The target is an MPN domain-containing protein from unclassified Nitrospirota.

Target sequence: MVAHAGETYPEECCGLLAGAVGRPTHLYRIQNVHETPKVFYEMAPKEQFYAFKNMRHNGLNLLAIYHSHPESPARPSQSDIRLAYDPEPCYLLISLQQLDQPQVRAYRIVDGAVAEEPLDVL

Starting minibinder: MKKIKKKIKKLLKKLKKDGMGEWVSLISEDDWEDDSPPSRSAFINELNAIIIEIKKAIKKKDKKMLKKFIKLMLLLILIYIYKFEKWKIKKKNQ

The predicted pose of the binder on its target:
């Protein structure tokens, strides 16, 4: 995830993390196709379909949806909270505010309510 | 169940004729005839992905593409209705 965020800087990266509960095994890097990718993300629709098809074939569960904040803290924005329409996965944020010290935080977002979760809960 | 399956097969055929074969293969009959439990996360995220394509077609005023993605959305919905009903019947028979 951090490598992906660094490769796309100063644009937001995004993707999916899958596996068994507590054991992430697959990372799906997905292209950010948003019109303003420096401040927003939108996962490429076709790549999402591929990722979910691959998860089904491998018997994997979606564990997390991740994206990066190139210039802001690892906290969900109002837009991030509003667009978190899937309550089941964890939402992972990678801040590159300090490029040499990436910060990663995990959140549960359910019906607009945000709670930080420890990374080892994945 | 037979009626929904027949509608799904008709839509698959029509979407392949409309040049949506790549999208159809991503939703393929393997996904709707599979015995594994259906995923709500897969449905929610796949549906939203199609909505993104519909919004793009509306913005570009591309009526042909809009019609194609609306059909794809209907296919996705029917497949997940079929999967959830199949799963419900399976649980009753256990």

All structures here are computed rather than measured, as is every verdict on whether an edit strengthens, weakens or preserves binding.

When you put N45H and L72F into the binder, predicted affinity rises. The histidine, in helix 3, keeps asparagine's hydrogen bond to target D86 and adds packing against target Y85 and D86. F72, in helix 4, reaches target F49, which leucine did not. Either ring could be helping, and this candidate becomes the parent sequence.

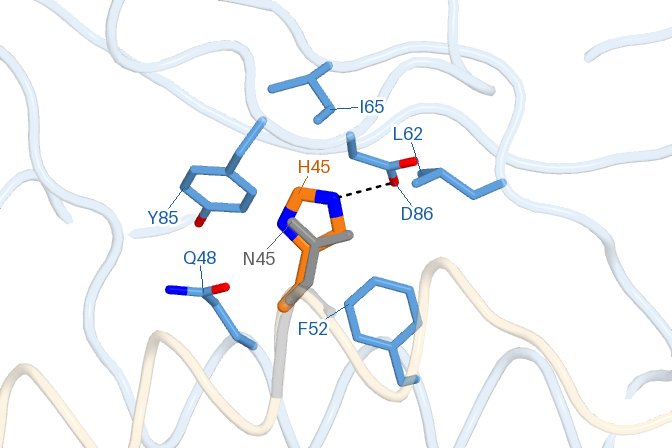
N45H near target F52, Y85 and D86, with the old side chain gray, the new one orange and target residues blue. Here and below, any dashes link polar atoms that lie close in one sampled model; some don't hold up in repeat predictions, and the text doesn't count them.

R40G with I44F leaves a weaker predicted binder. Glycine gives up a marginal contact with target E88, while phenylalanine rests on target Y85 just as isoleucine did. The contacts explain little, though glycine may loosen helix 3.

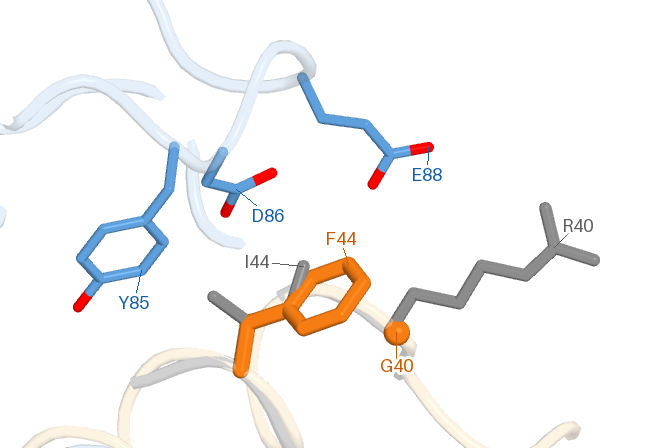
I44F and R40G beside target Y85, D86 and E88.

Due to N48K, F72I and I89E, the modelled interaction is badly undermined. Lysine still lies against target Y85 but loses the hydrogen bond to it, and I72 falls short of target F49. Position 89 stays clear of the target either way.

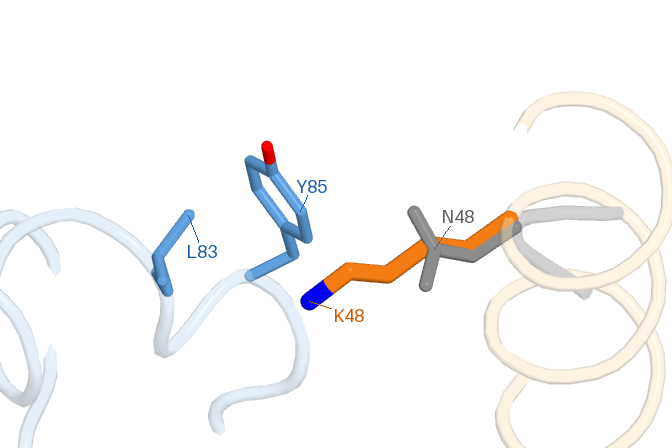
N48K with target L83 and Y85.

With W23Y, S25D and E46N, affinity will probably decrease. The smaller ring at 23, in helix 2, no longer covers target P45, and N46 gives up packing on target F52 and a salt bridge to target R56. D25 preserves the backbone hydrogen bond to target K53, so the other edits show the clearer losses.

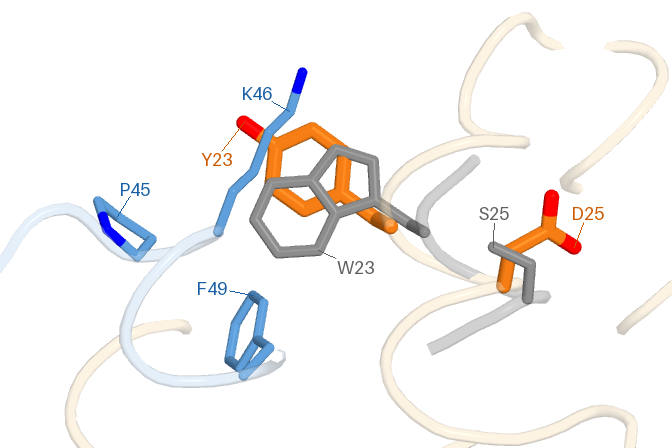
W23Y and S25D with target P45, K46 and F49.

In terms of predicted binding, the combination of D31L, R40Y and F72T is a step backward. In the parent sequence, loop residue D31 pairs with target R56, hydrogen bonds to target H57 and leans on target K53. Leucine does none of this. T72 loses target F49, and Y40 finds no steady partner.

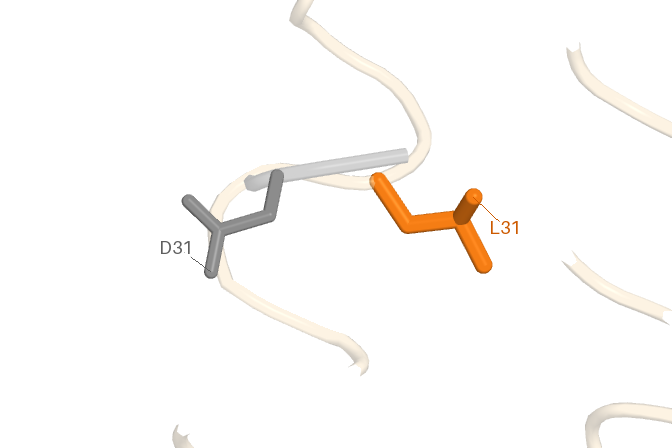
D31L, with the old binder laid onto the new pose and no target residue close enough to draw.

When you introduce W23D, N48L and K83W, computed affinity falls sharply. D23 forms a salt bridge with target K46 but abandons tryptophan's broad packing on target P45, K46 and F49, probably a poor trade. L48 cannot hydrogen bond to target Y85, and W83's new packing on target R56 does not rescue the candidate.

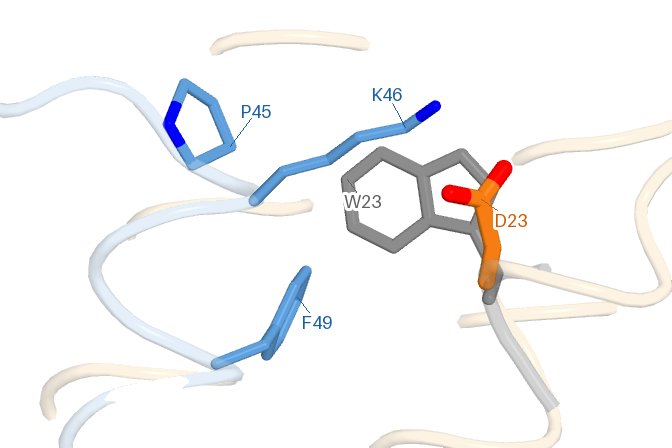
W23D with target P45, K46 and F49.

L26I and A49R make for a much weaker predicted binder, with no reliable pose from which to read contacts. In the parent sequence, L26 sits on target F49 and Y50, and the small A49, in helix 3, tucks against target P45 and F49. Arginine may simply not fit, although the change in branching at 26 could also matter.

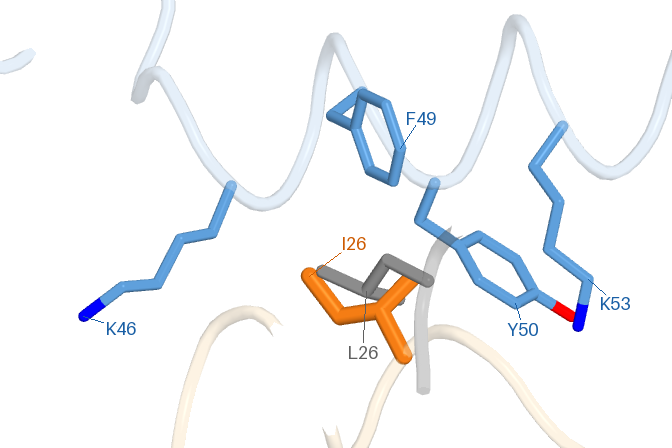
L26I with target K46, F49, Y50 and K53.

S28D and F72Y greatly undermine the modelled interaction. Loop residue D28 gains a salt bridge to target K53, and tyrosine still meets target F49, though binder L26 loses its backbone hydrogen bond to target R56. These contacts hardly account for the drop. One possibility is that the added hydroxyl sits poorly in greasy surroundings.

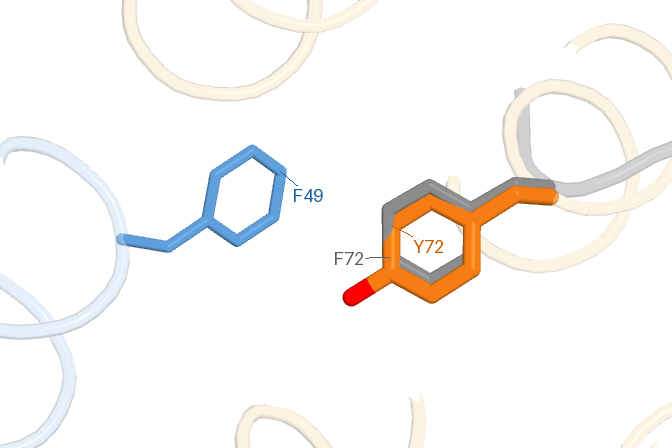
F72Y beside target F49.

Given R40Q, H45Q and I52M, affinity will probably decrease a great deal. The complex cannot be modelled with confidence, so the new contacts are unknown. Removing the histidine ring that spans target F52, Y85 and D86 is a plausible cause, but it is not tested alone.

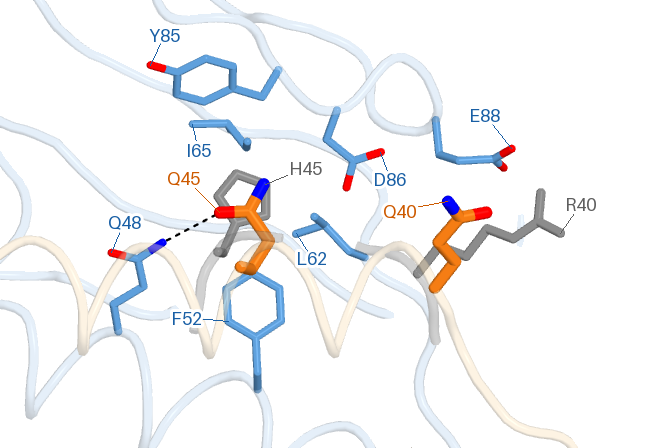
H45Q and R40Q with target F52, Y85, D86 and E88.

For predicted binding, S41A, I44V and I52F together are a long step backward from the parent sequence. Alanine lacks the hydroxyl with which S41, in helix 3, hydrogen bonds to target D86 and E88. V44 stays on target Y85, and F52 extends its packing to target V33, which apparently cannot offset the losses.

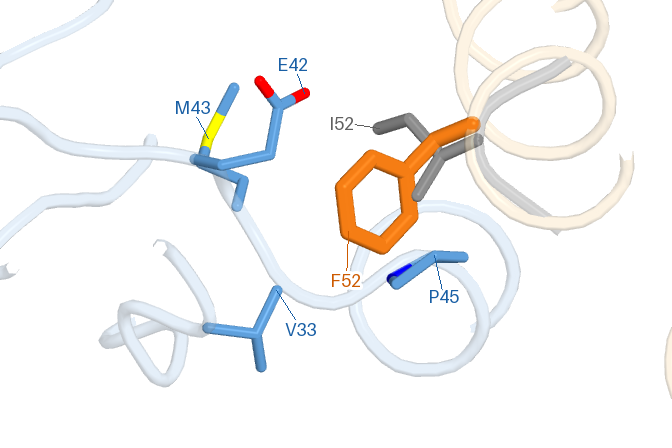
I52F with target V33, E42, M43 and P45.

When you put in L26F and A42T, predicted affinity falls. F26 keeps target F49 and Y50 and adds target K46, while T42 stays on target F52. However, L26's backbone hydrogen bond and binder E46's salt bridge, both to target R56, disappear. The extra bulk may shift the fit.

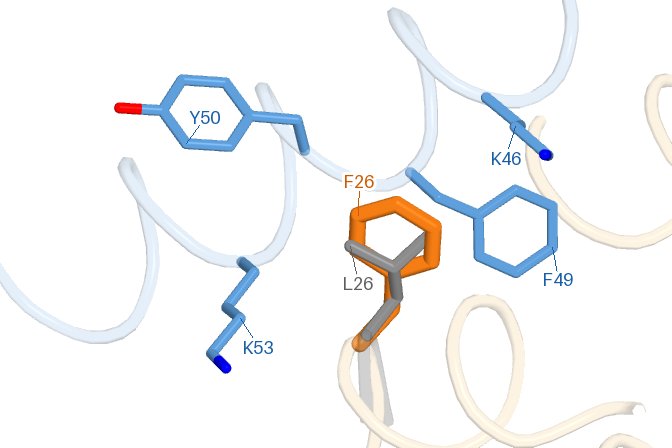
L26F with target K46, F49, Y50 and K53.

L26A, A42I and N48F leave a far weaker predicted binder. Alanine still touches target F49 and Y50, but with less surface to bury. I42 stays on target F52, and F48 meets target Y85 without a hydrogen bond. Binder S41 also lets go of target E88, so the damage may be spread widely.

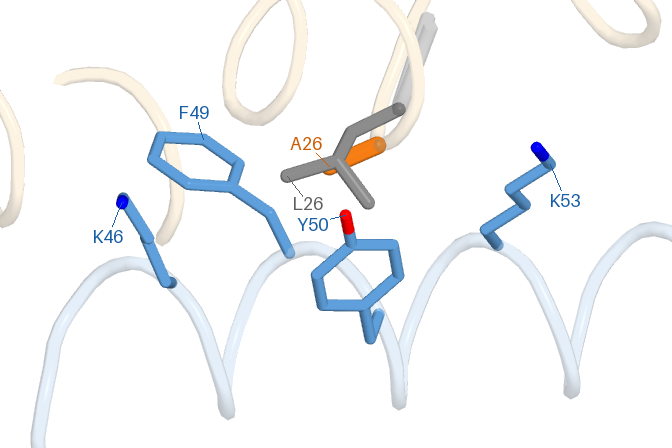
L26A with target K46, F49, Y50 and K53.

Due to N48K and A49K, the computed interaction is severely undermined, and no dependable pose emerges. As with the earlier arginine, a long, charged side chain replaces the methyl group facing target P45 and F49. Crowding is a reasonable guess, though N48K has also appeared in another poor candidate.

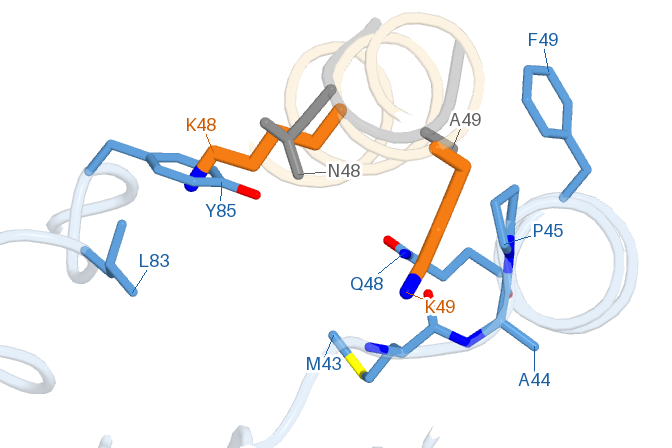
A49K and N48K laid onto the parent sequence's pose, near target P45, F49 and Y85.

In the event of A49F and K83E, affinity will probably drop steeply. Glutamate at 83 should remove a like-charge encounter with target R56, but the pose is too uncertain to check. Both charged and aromatic replacements for A49 have now accompanied an unreliable pose, suggesting that size is the problem.

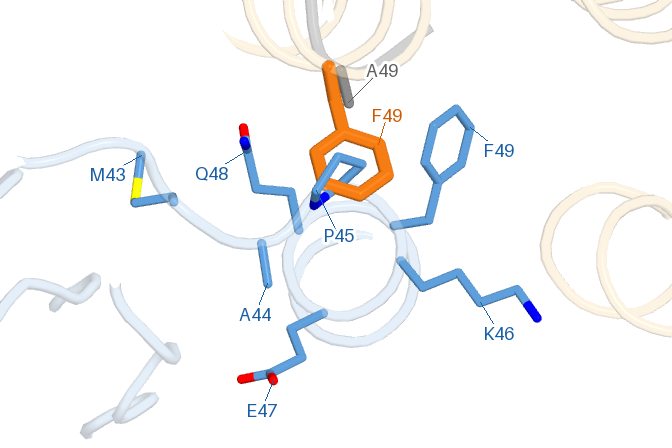
A49F laid onto the parent sequence's pose, near target P45, Q48 and F49.

In predicted binding, the set S36R, E46N and L74I is an improvement over the parent sequence. Loop residue S36 had no steady contact, whereas R36 packs against target R56 and forms hydrogen bonds involving the backbone, despite their matching charges. N46 trades its salt bridge to target R56 for a hydrogen bond to target Q48, while binder D34 picks up a salt bridge to that arginine. I74 stays off the target.

E46N also featured in a losing candidate, so its value may depend on the loop taking over at target R56. All three edits carry forward.

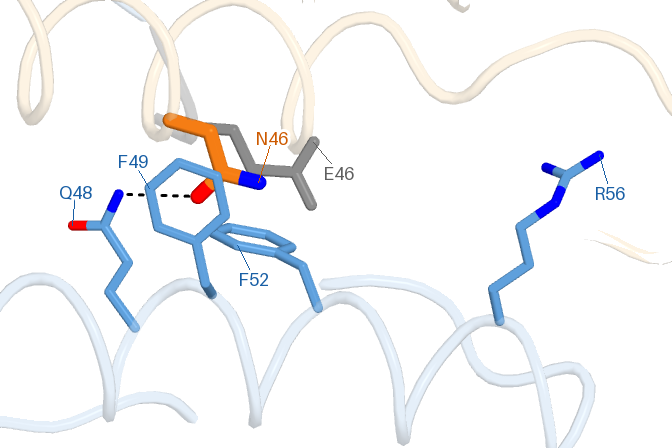
E46N with target Q48, F49, F52 and R56.

When you add S25P, I52T and L76I, modelled affinity falls a long way. P25 retains the backbone hydrogen bond to target K53, but proline may strain helix 2. T52 only grazes target E42, as isoleucine now does. I76 pulls back from target F49, and binder N48 loses its hydrogen bond to target Y85.

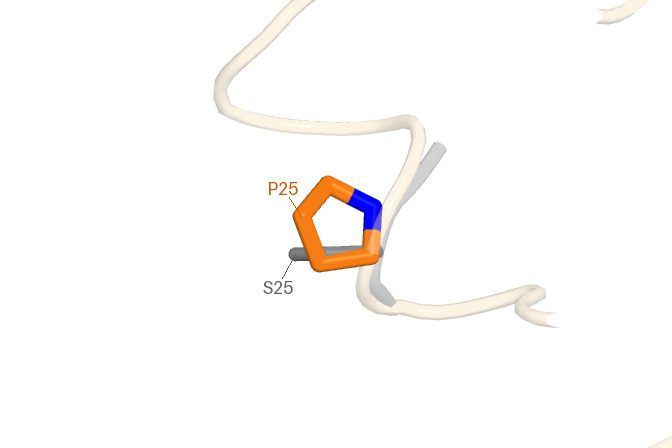
S25P, with no target residue close enough to draw.

I52R and K83R yield a stronger predicted binder. R52, in helix 3, packs against target E42 and forms a salt bridge, a charge match that isoleucine, methionine, phenylalanine and threonine cannot offer. R83 adds packing on target R56, although the like charges remain close. The gain comes even as binder N48's hydrogen bond to target Y85 lapses, so that bond seems dispensable here. Both edits join the parent sequence.

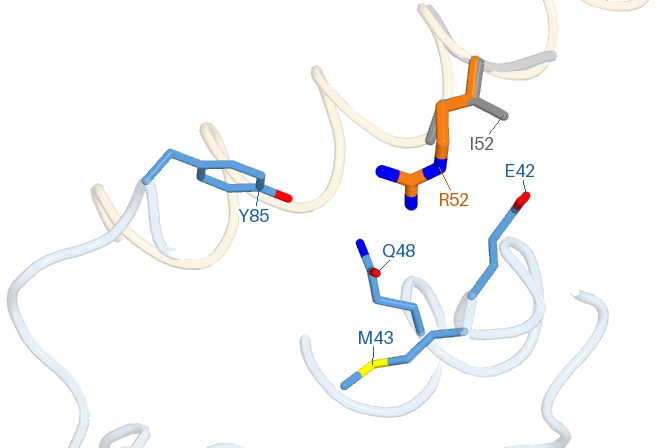
I52R with target E42, M43, Q48 and Y85.

Due to D34Q and N46W, the predicted interaction is heavily undermined. Neutral Q34 loses the salt bridge and only brushes target R56. W46 spreads over target F49, F52 and K53 and hydrogen bonds to the F49 backbone, but gives up target Q48. The added packing apparently does not make up for the lost polar contacts.

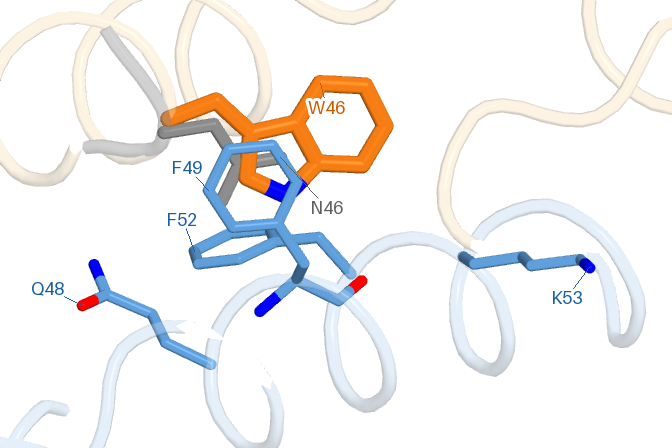
N46W with target Q48, F49, F52 and K53.

The best design overall carries S36R, N45H, E46N, I52R, L72F, L74I and K83R. It is predicted to bind far better than the start, and its interface is modelled with confidence.

Final sequence: MKKIKKKIKKLLKKLKKDGMGEWVSLISEDDWEDDRPPSRSAFIHNLNAIIREIKKAIKKKDKKMLKKFIKFMILLILIYIYRFEKWKIKKKNQ

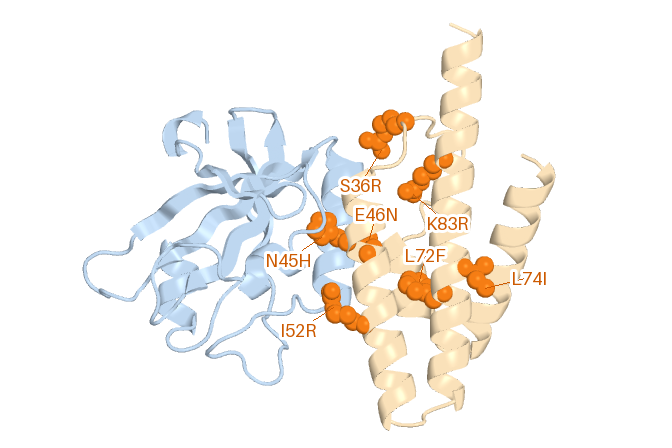
The final complex, with the target pale blue, the binder pale orange and side chains that differ from the start as orange spheres.

Since edits always came in groups, the preferences at each position are inferences. The predictions favor a hydrophobic cluster around target F49, built from binder W23, L26, I27, I50 and F72, with W23 also covering target P45. Along helix 3, they favor a small hydroxyl at 41 for target D86 and E88, and histidine at 45 to combine packing and hydrogen bonding near target F52, Y85 and D86. Modest polar side chains suit binder positions 46 and 48.

Around that core, the predictions favor matched charges: binder R52 and K56 for target E42, binder E22 for target K46, and the loop's E29 and D34 for target R56. Binder arginines at 36 and 83 can also lie against target R56, with those acids nearby.

They disfavor anything bulky at binder position 49, replacing W23, L26 or F72, and stripping away the polar groups at 34 and 41. A larger side chain or an extra salt bridge does not by itself promise better predicted binding.